Notes on a designed minibinder for a bacterial YtkA-like domain-containing protein

The target was a YtkA-like domain-containing protein from Bacteria, with a 73-residue minibinder designed against it.

Target sequence: MKALLMGMLLLGATPSAAPDAGSDAGQVSVATTVGTVASASGRLRVEVLSSMTPLRRGVQVFQVRVTDAASGKPVPGVVLSVQPWMPAMGHGISEVPRVTAREPGTFEVSDADLFMPGVWELRLTLKGAVEDSATVTLKLGR

Starting binder sequence, the first template: SWEERMENAIEIERLEREIERLMQEIWRLEARLRELEAAGEGGEEIARIKRQIRRLKAEFRDADRELEEAEAQ

Predicted complex (target, then binder):
Amino acid sequence: MKALLMGMLLLGATPSAAPDAGSDAGQVSVATTVGTVASASGRLRVEVLSSMTPLRRGVQVFQVRVTDAASGKPVPGVVLSVQPWMPAMGHGISEVPRVTAREPGTFEVSDADLFMPGVWELRLTLKGAVEDSATVTLKLGR
Amino acid sequence: SWEERMENAIEIERLEREIERLMQEIWRLEARLRELEAAGEGGEEIARIKRQIRRLKAEFRDADRELEEAEAQ
Repeated sequence: MKALLMGMLLLGATPSAAPDAGSDAGQVSVATTVGTVASASGRLRVEVLSSMTPLRRGVQVFQVRVTDAASGKPVPGVVLSVQPWMPAMGHGISEVPRVTAREPGTFEVSDADLFMPGVWELRLTLKGAVEDSATVTLKLGR
Repeated sequence: SWEERMENAIEIERLEREIERLMQEIWRLEARLRELEAAGEGGEEIARIKRQIRRLKAEFRDADRELEEAEAQ
């Protein structure tokens, strides 16, 4: 389980809207946005973050934030699934990443074994209060 | 010394070839799984292939760690 190291240092100032998880448990890691897309319907904004940048091949842990595109507010009541796909190879991987809900509209995606360098897609499916999809393109170094 | 650098370069090349071989084998097995799942066949074969992929991925991670160590020298 790789999730215990997510989060990064606070950048000071007010209890900032920074990636602080809402509980001060000591040190946190800073996650960097690695992709942001509109959902297929256009109703949602999907942001993918990683604390392991620049991205390189290997096992990844991502944070995924799902917000309403118009209001910018988190979208509660949604279940996320993720299928990594490598377009150059024409298929995905058989081991589906583990998705853990953290806060309304926020998920941790772990055990995402993007083991080859190159262009990958995270193919996201959303179910529940909203049904939608999104594809986030990532470029992984060697 | 130059001898140590040459031996390290040989080890890096060996590890890179090993990693490439493992990547190719893992993708071959992934493609075979997709075929079996699409056909709705071979539950026992699917389980065996999934175990093989896990073993190969463990070997891949070990080789990758060794390569990182060698490149850091």

Every structure and every binding outcome in these notes was computed by structure prediction; none was measured.

The first design carried A31R, and it was assessed for binding to the target: it was predicted to bind about as strongly as the template. Position 31 is on the binder's first helix, where A31 made only slight contact with target H91. The much longer, charged R31 did little more, touching target M89 and H91 lightly. The added length and charge probably found no firm partner there. The template stayed as it was, with A31.

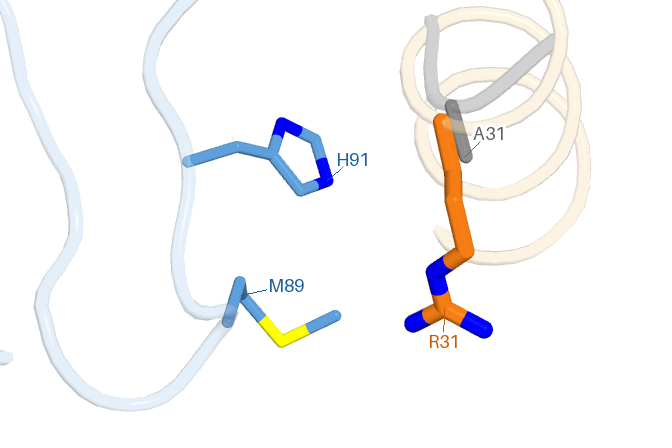
Close-up of A31R with target residues M89 and H91; the old side chain is gray, the new one orange and the target's residues blue. Each close-up shows one of several predicted models, with close polar atoms joined by dashes; the text counts only contacts that most of the models share.

The next design carried D64M, on the binder's second helix. The predicted consequence was strengthened binding. D64 had formed salt bridges with target R56 and R57. M64 gave those up and instead packed against target R57, P117 and R142. Elsewhere, binder F60 gained packing on target M116, while binder E68 and E71 formed salt bridges with target R57 and R142; binder M23 lost its contact with target R57. A plausible reading is that a long nonpolar side chain suited this surface while nearby acids still answered the arginines' charge. D64M was carried forward into the template.

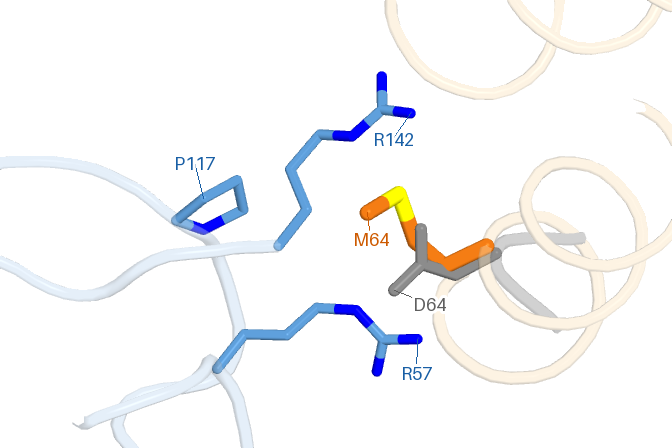
Close-up of D64M, the old binder laid onto the new pose, with target residues R57, P117 and R142.

E30N came next, on the first helix. What it did to predicted binding was weaken it. In the template, the E30 side chain hydrogen-bonded to both the side chain and the backbone of target S94, and it also packed against target I93. N30 kept only a light touch on S94. Asparagine is polar too, but shorter, so it probably could not reach the same partners. The substitution was dropped and E30 was retained.

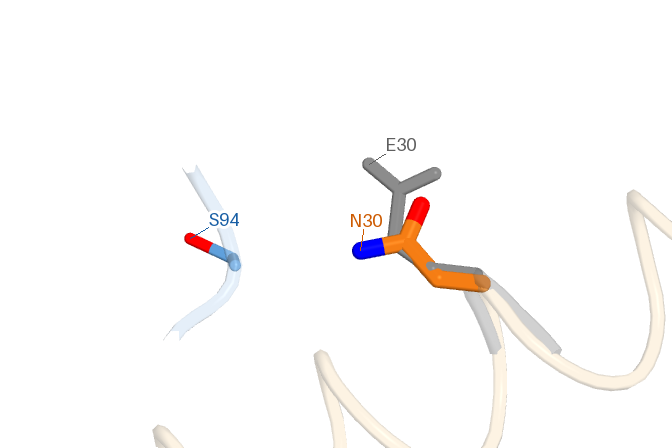
Close-up of E30N, the old binder laid onto the new pose, with target residue S94.

The following design, I26T, was assessed in the same way and was predicted to bind far less strongly than the template. I26, on the first helix, had packed against target F115. T26 held no steady contact with the target, and the whole binder shifted in its predicted pose. Binder W27 lost its packing on target F115 and M116, and M23 lost M116. New contacts from binder E16 and I19 did not make up for this in the prediction. Threonine is smaller and more polar than isoleucine, which probably suits an aromatic neighbor less well. The template kept I26.

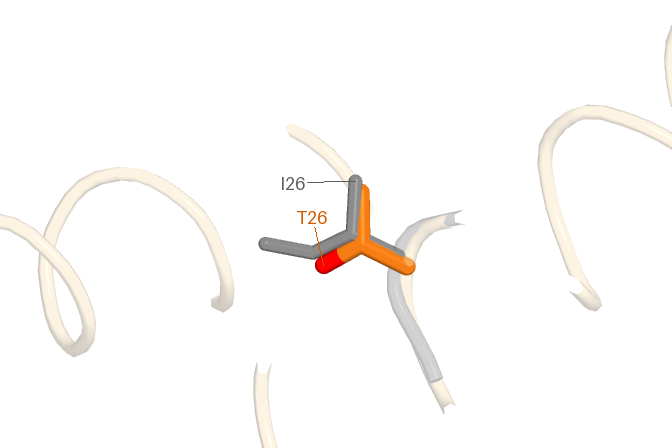
Close-up of I26T, the old binder laid onto the new pose, with no target residue close enough to be drawn.

R65D reversed a charge on the second helix. Its predicted consequence was strengthened binding. R65 had made only marginal contact with target R57, and two positive side chains near each other are unfavorable. D65 formed a salt bridge with R57 instead. Binder K57 lost its salt bridge with target D113 in the new model, yet the design still came out ahead. Removing the positive charge beside R57 probably helped. R65D joined D64M in the template.

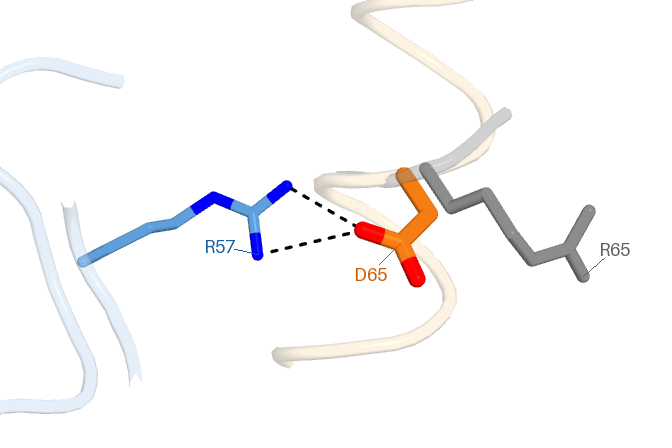
Close-up of R65D with target residue R57.

L33M exchanged one nonpolar side chain for another on the first helix. The prediction was that it weakened binding. Both L33 and M33 made only slight contact with target S94, so the change at the position itself explains little. The differences lay nearby: binder E30 lost its packing on target I93 and S94, and binder R34 lost its packing on target H91. The more flexible methionine may have disturbed these neighbors, though the contacts do not settle it. L33 stayed in the template.

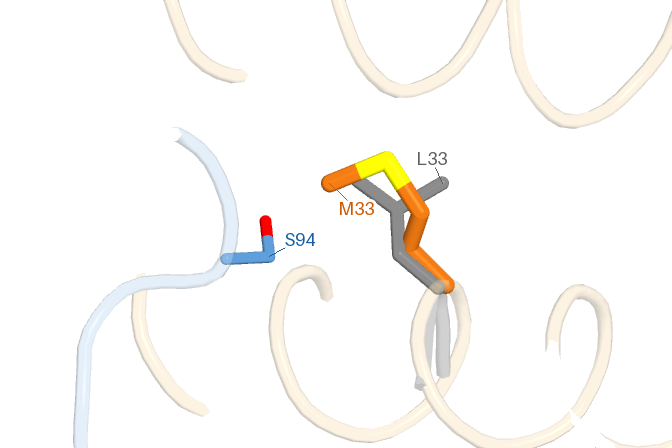
Close-up of L33M, the old binder laid onto the new pose, with target residue S94.

E68K, on the second helix, was then assessed for binding, and the variant was predicted to bind less strongly than the template. E68 had formed salt bridges with target R56 and R57. K68 lost both and placed a positive charge close to R56. Binder E30 also lost its packing on target S94. Repulsion between like charges is the likely reason for the decline. The template went on with E68.

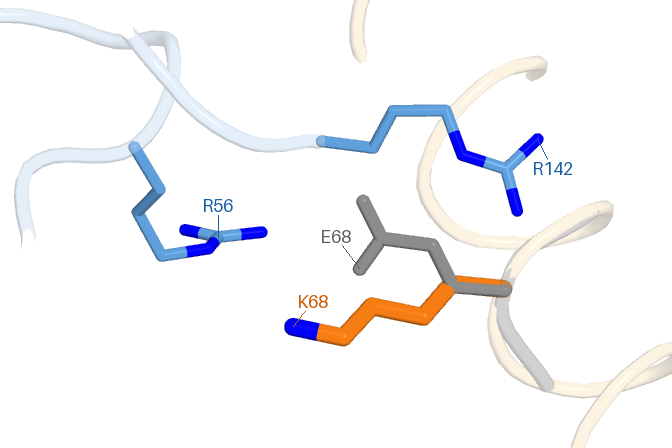
Close-up of E68K, the old binder laid onto the new pose, with target residues R56 and R142.

D65N revisited the position changed two designs earlier. Its predicted consequence was essentially preserved binding. The salt bridge from D65 to target R57 became a hydrogen bond from N65 to the same residue. Asparagine is close to aspartate in size but carries no charge, so a full negative charge was probably not essential here. With no predicted gain, D65 remained in the template.

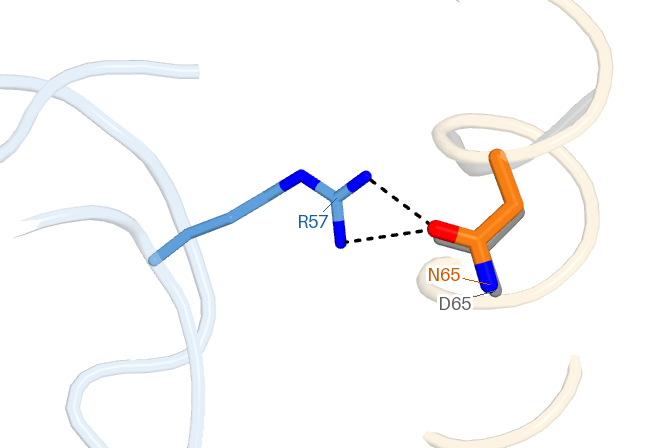
Close-up of D65N with target residue R57.

E68Q returned to position 68 with a neutral side chain. What it did to predicted binding was leave it about as it was. The salt bridges from E68 to target R56 and R57 disappeared. Q68 instead hydrogen-bonded to R57 and to the backbone of target R142, and packed against R142. Unlike lysine, glutamine brought no positive charge toward the arginines, and its polar contacts probably compensated for the lost salt bridges. E68 was kept.

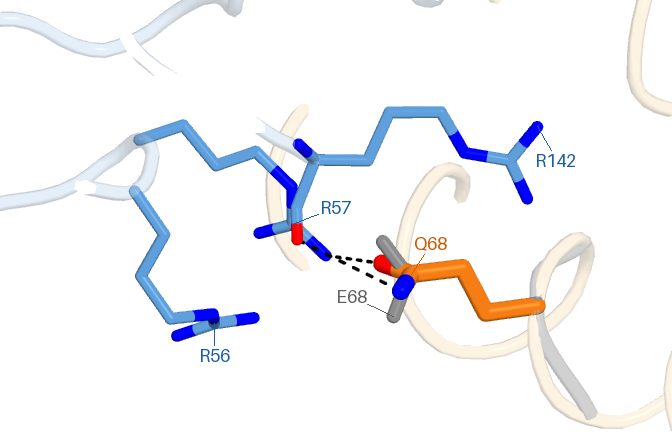
Close-up of E68Q, the old binder laid onto the new pose, with target residues R56, R57 and R142.

The design with E66R was assessed next and was predicted to bind about as strongly as the template. Neither E66 nor R66, on the second helix, had a steady contact with the target. The one listed difference was that binder M64 lost its packing on target R142, which seems to have cost little. The side chain at 66 probably lies too far from the target to matter much. E66 stayed.

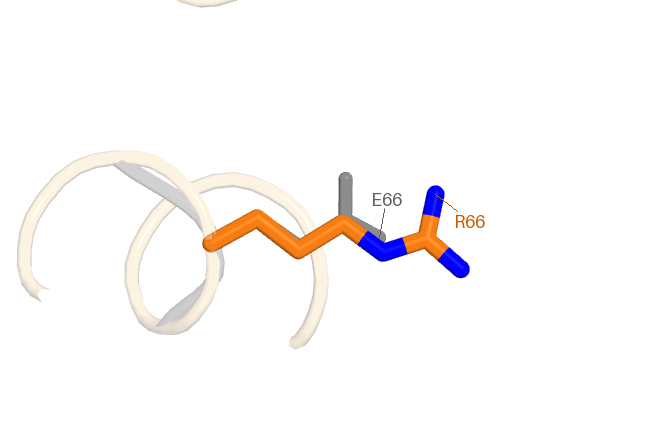
Close-up of E66R, the old binder laid onto the new pose, with no target residue close enough to be drawn.

W27F kept an aromatic side chain on the first helix but made it smaller. The predicted consequence was weakened binding. W27 had packed against seven target residues: M86, M89, H91, I93, F115, M116 and W120. F27 retained only M89 and M116. The smaller ring probably left much of that nonpolar surface uncovered. W27 was retained.

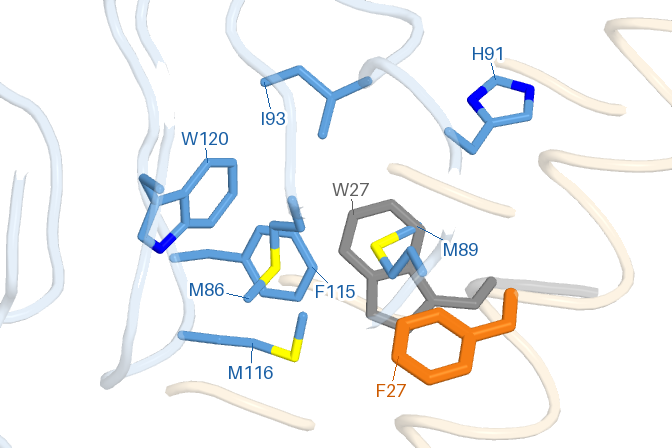
Close-up of W27F with target residues M86, M89, H91, I93, F115, M116 and W120.

I26V went back to position 26. What it did to predicted binding was leave it about the same. I26 had packed against target F115, and V26 did so too. Valine is slightly smaller than isoleucine but equally nonpolar, which fits the idea that this spot needs a greasy side chain, as the threonine result also suggested. The template was left with I26.

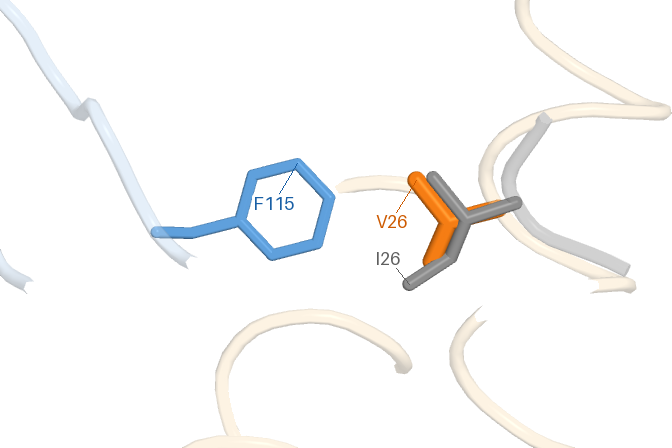
Close-up of I26V with target residue F115.

F60W enlarged an aromatic side chain on the second helix. Assessed for binding, the variant was predicted to bind less strongly than the template. F60 had packed against target F115 and M116; W60 reached those two and also R57 and P117. Binder K57 regained a salt bridge with target D113, while binder E30 lost its packing on target S94. More contacts did not mean a better prediction. The bulkier ring may have fitted at some cost, but the contacts do not show one clearly. F60 stayed.

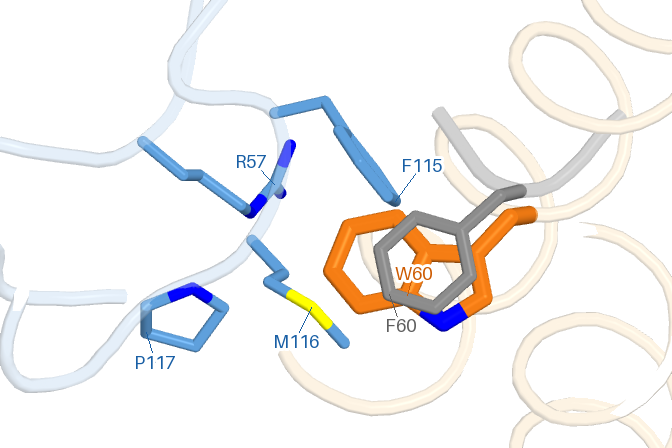
Close-up of F60W with target residues R57, F115, M116 and P117.

K57M removed a positive charge from the second helix. Its predicted consequence was roughly preserved binding. K57 had packed against target F115; M57 kept that contact and added I93 and D113. Binder M64 lost its packing on target R142. Both side chains are long and can lie against an aromatic ring, which may be why the exchange was tolerated. K57 remained in the template.

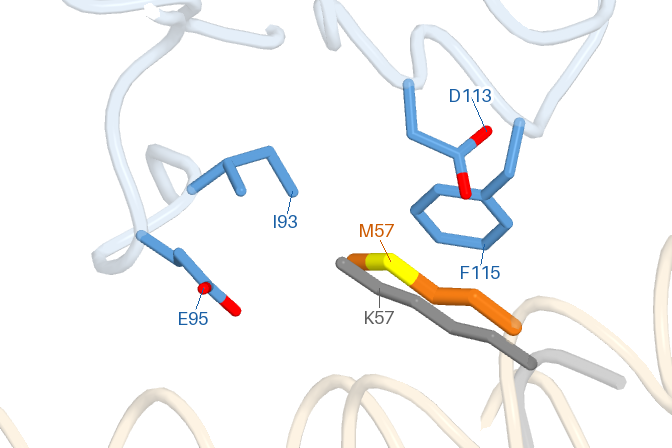
Close-up of K57M with target residues I93, E95, D113 and F115.

R34D was another charge reversal, this time on the first helix. What it did to predicted binding was strengthen it. The R34 side chain had hydrogen-bonded to the backbone of target G90 and packed against target H91. D34 gave up the G90 contact and hydrogen-bonded to H91, and the backbone of binder E30 gained a hydrogen bond to H91 as well. An acidic side chain probably suits a histidine better than a positively charged one does. R34D was carried forward, alongside D64M and R65D.

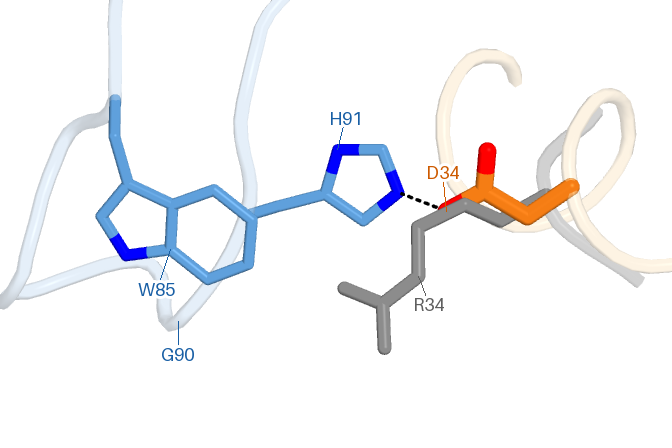
Close-up of R34D with target residues W85, G90 and H91.

Q24V put a nonpolar side chain on the first helix. The variant was assessed and predicted to bind about as strongly as the template. Neither Q24 nor V24 had a steady contact with the target, and no other contact was seen to change. The position probably has little direct say in binding. Q24 was kept.

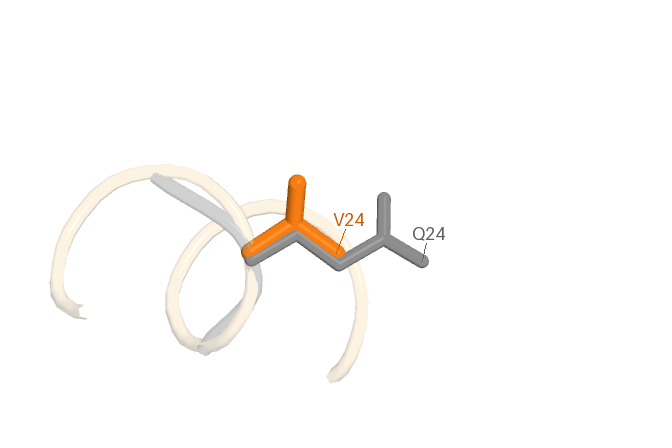
Close-up of Q24V with no target residue close enough to be drawn.

W27N replaced the large aromatic ring with a small polar side chain. The predicted consequence was greatly weakened binding. N27 packed only against target M89, and hydrogen-bonded to target H91 through both its backbone and its side chain. The hydrogen bonds from binder E30 and D34 to H91 were lost. Polar contacts with one histidine probably could not replace the broad nonpolar packing of W27. The template kept W27.

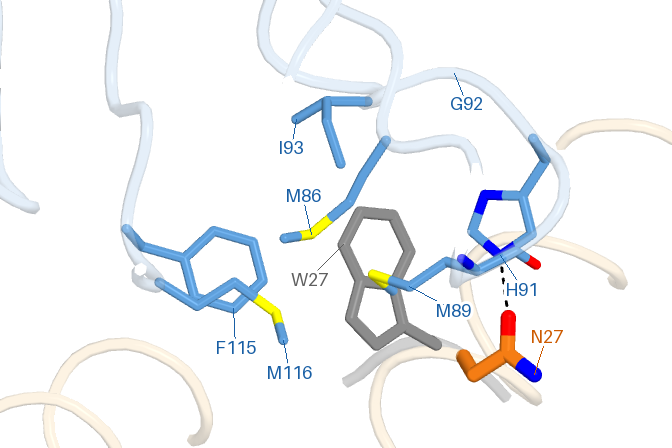
Close-up of W27N with target residues M86, M89, H91, G92, I93, F115 and M116.

E30R reversed the charge at position 30. What it did to predicted binding was weaken it greatly. The E30 side chain had hydrogen-bonded to the side chain and backbone of target S94 and packed against H91 and I93, while its backbone hydrogen-bonded to H91. R30 kept only packing on H91 and S94. Binder W27 lost target I93 and W120, and binder R54 lost its salt bridge with target E95. As with asparagine, losing the hydrogen bonds to S94 probably mattered. E30 stayed.

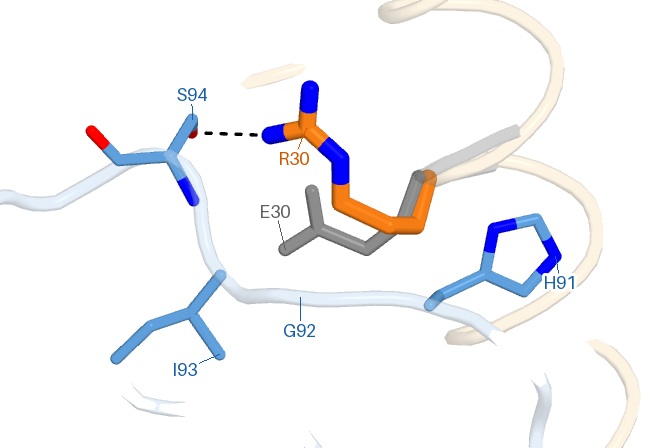
Close-up of E30R, the old binder laid onto the new pose, with target residues H91, G92, I93 and S94.

The best design overall was therefore the starting binder with D64M/R65D/R34D, predicted to bind far more strongly than the start.

Final binder sequence: SWEERMENAIEIERLEREIERLMQEIWRLEARLDELEAAGEGGEEIARIKRQIRRLKAEFRDAMDELEEAEAQ

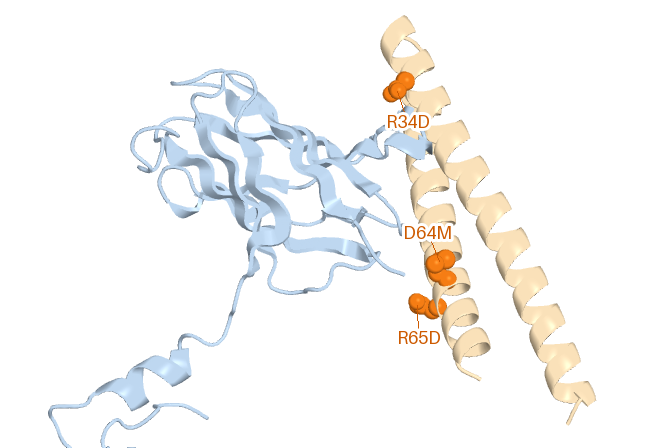
The whole final complex, target pale blue and binder pale orange, with the side chains that differ from the start as orange spheres.

Taken together, the predictions favor a binder whose first helix covers the target's nonpolar patch. Position 27 carried the most contacts and favored tryptophan; phenylalanine was too small and asparagine far worse. Position 26 favored isoleucine or valine against target F115, not threonine. Position 30 favored glutamate, which hydrogen-bonded to target S94, and position 34 favored aspartate over arginine beside target H91.

On the second helix, the predictions favor side chains that suit target R56, R57 and R142. Methionine did better than aspartate at 64, though other contacts changed with it. Aspartate or asparagine served at 65, and glutamate or glutamine at 68, while lysine at 68 did worse. Position 60 favored phenylalanine over tryptophan, and 57 accepted lysine or methionine. Positions 24, 31 and 66 appeared tolerant in the one substitution tried at each.

What to avoid, on these predictions, is positive charge facing the target's arginines, and small or polar replacements in the nonpolar patch. Counting contacts alone is also a poor guide, as F60W showed.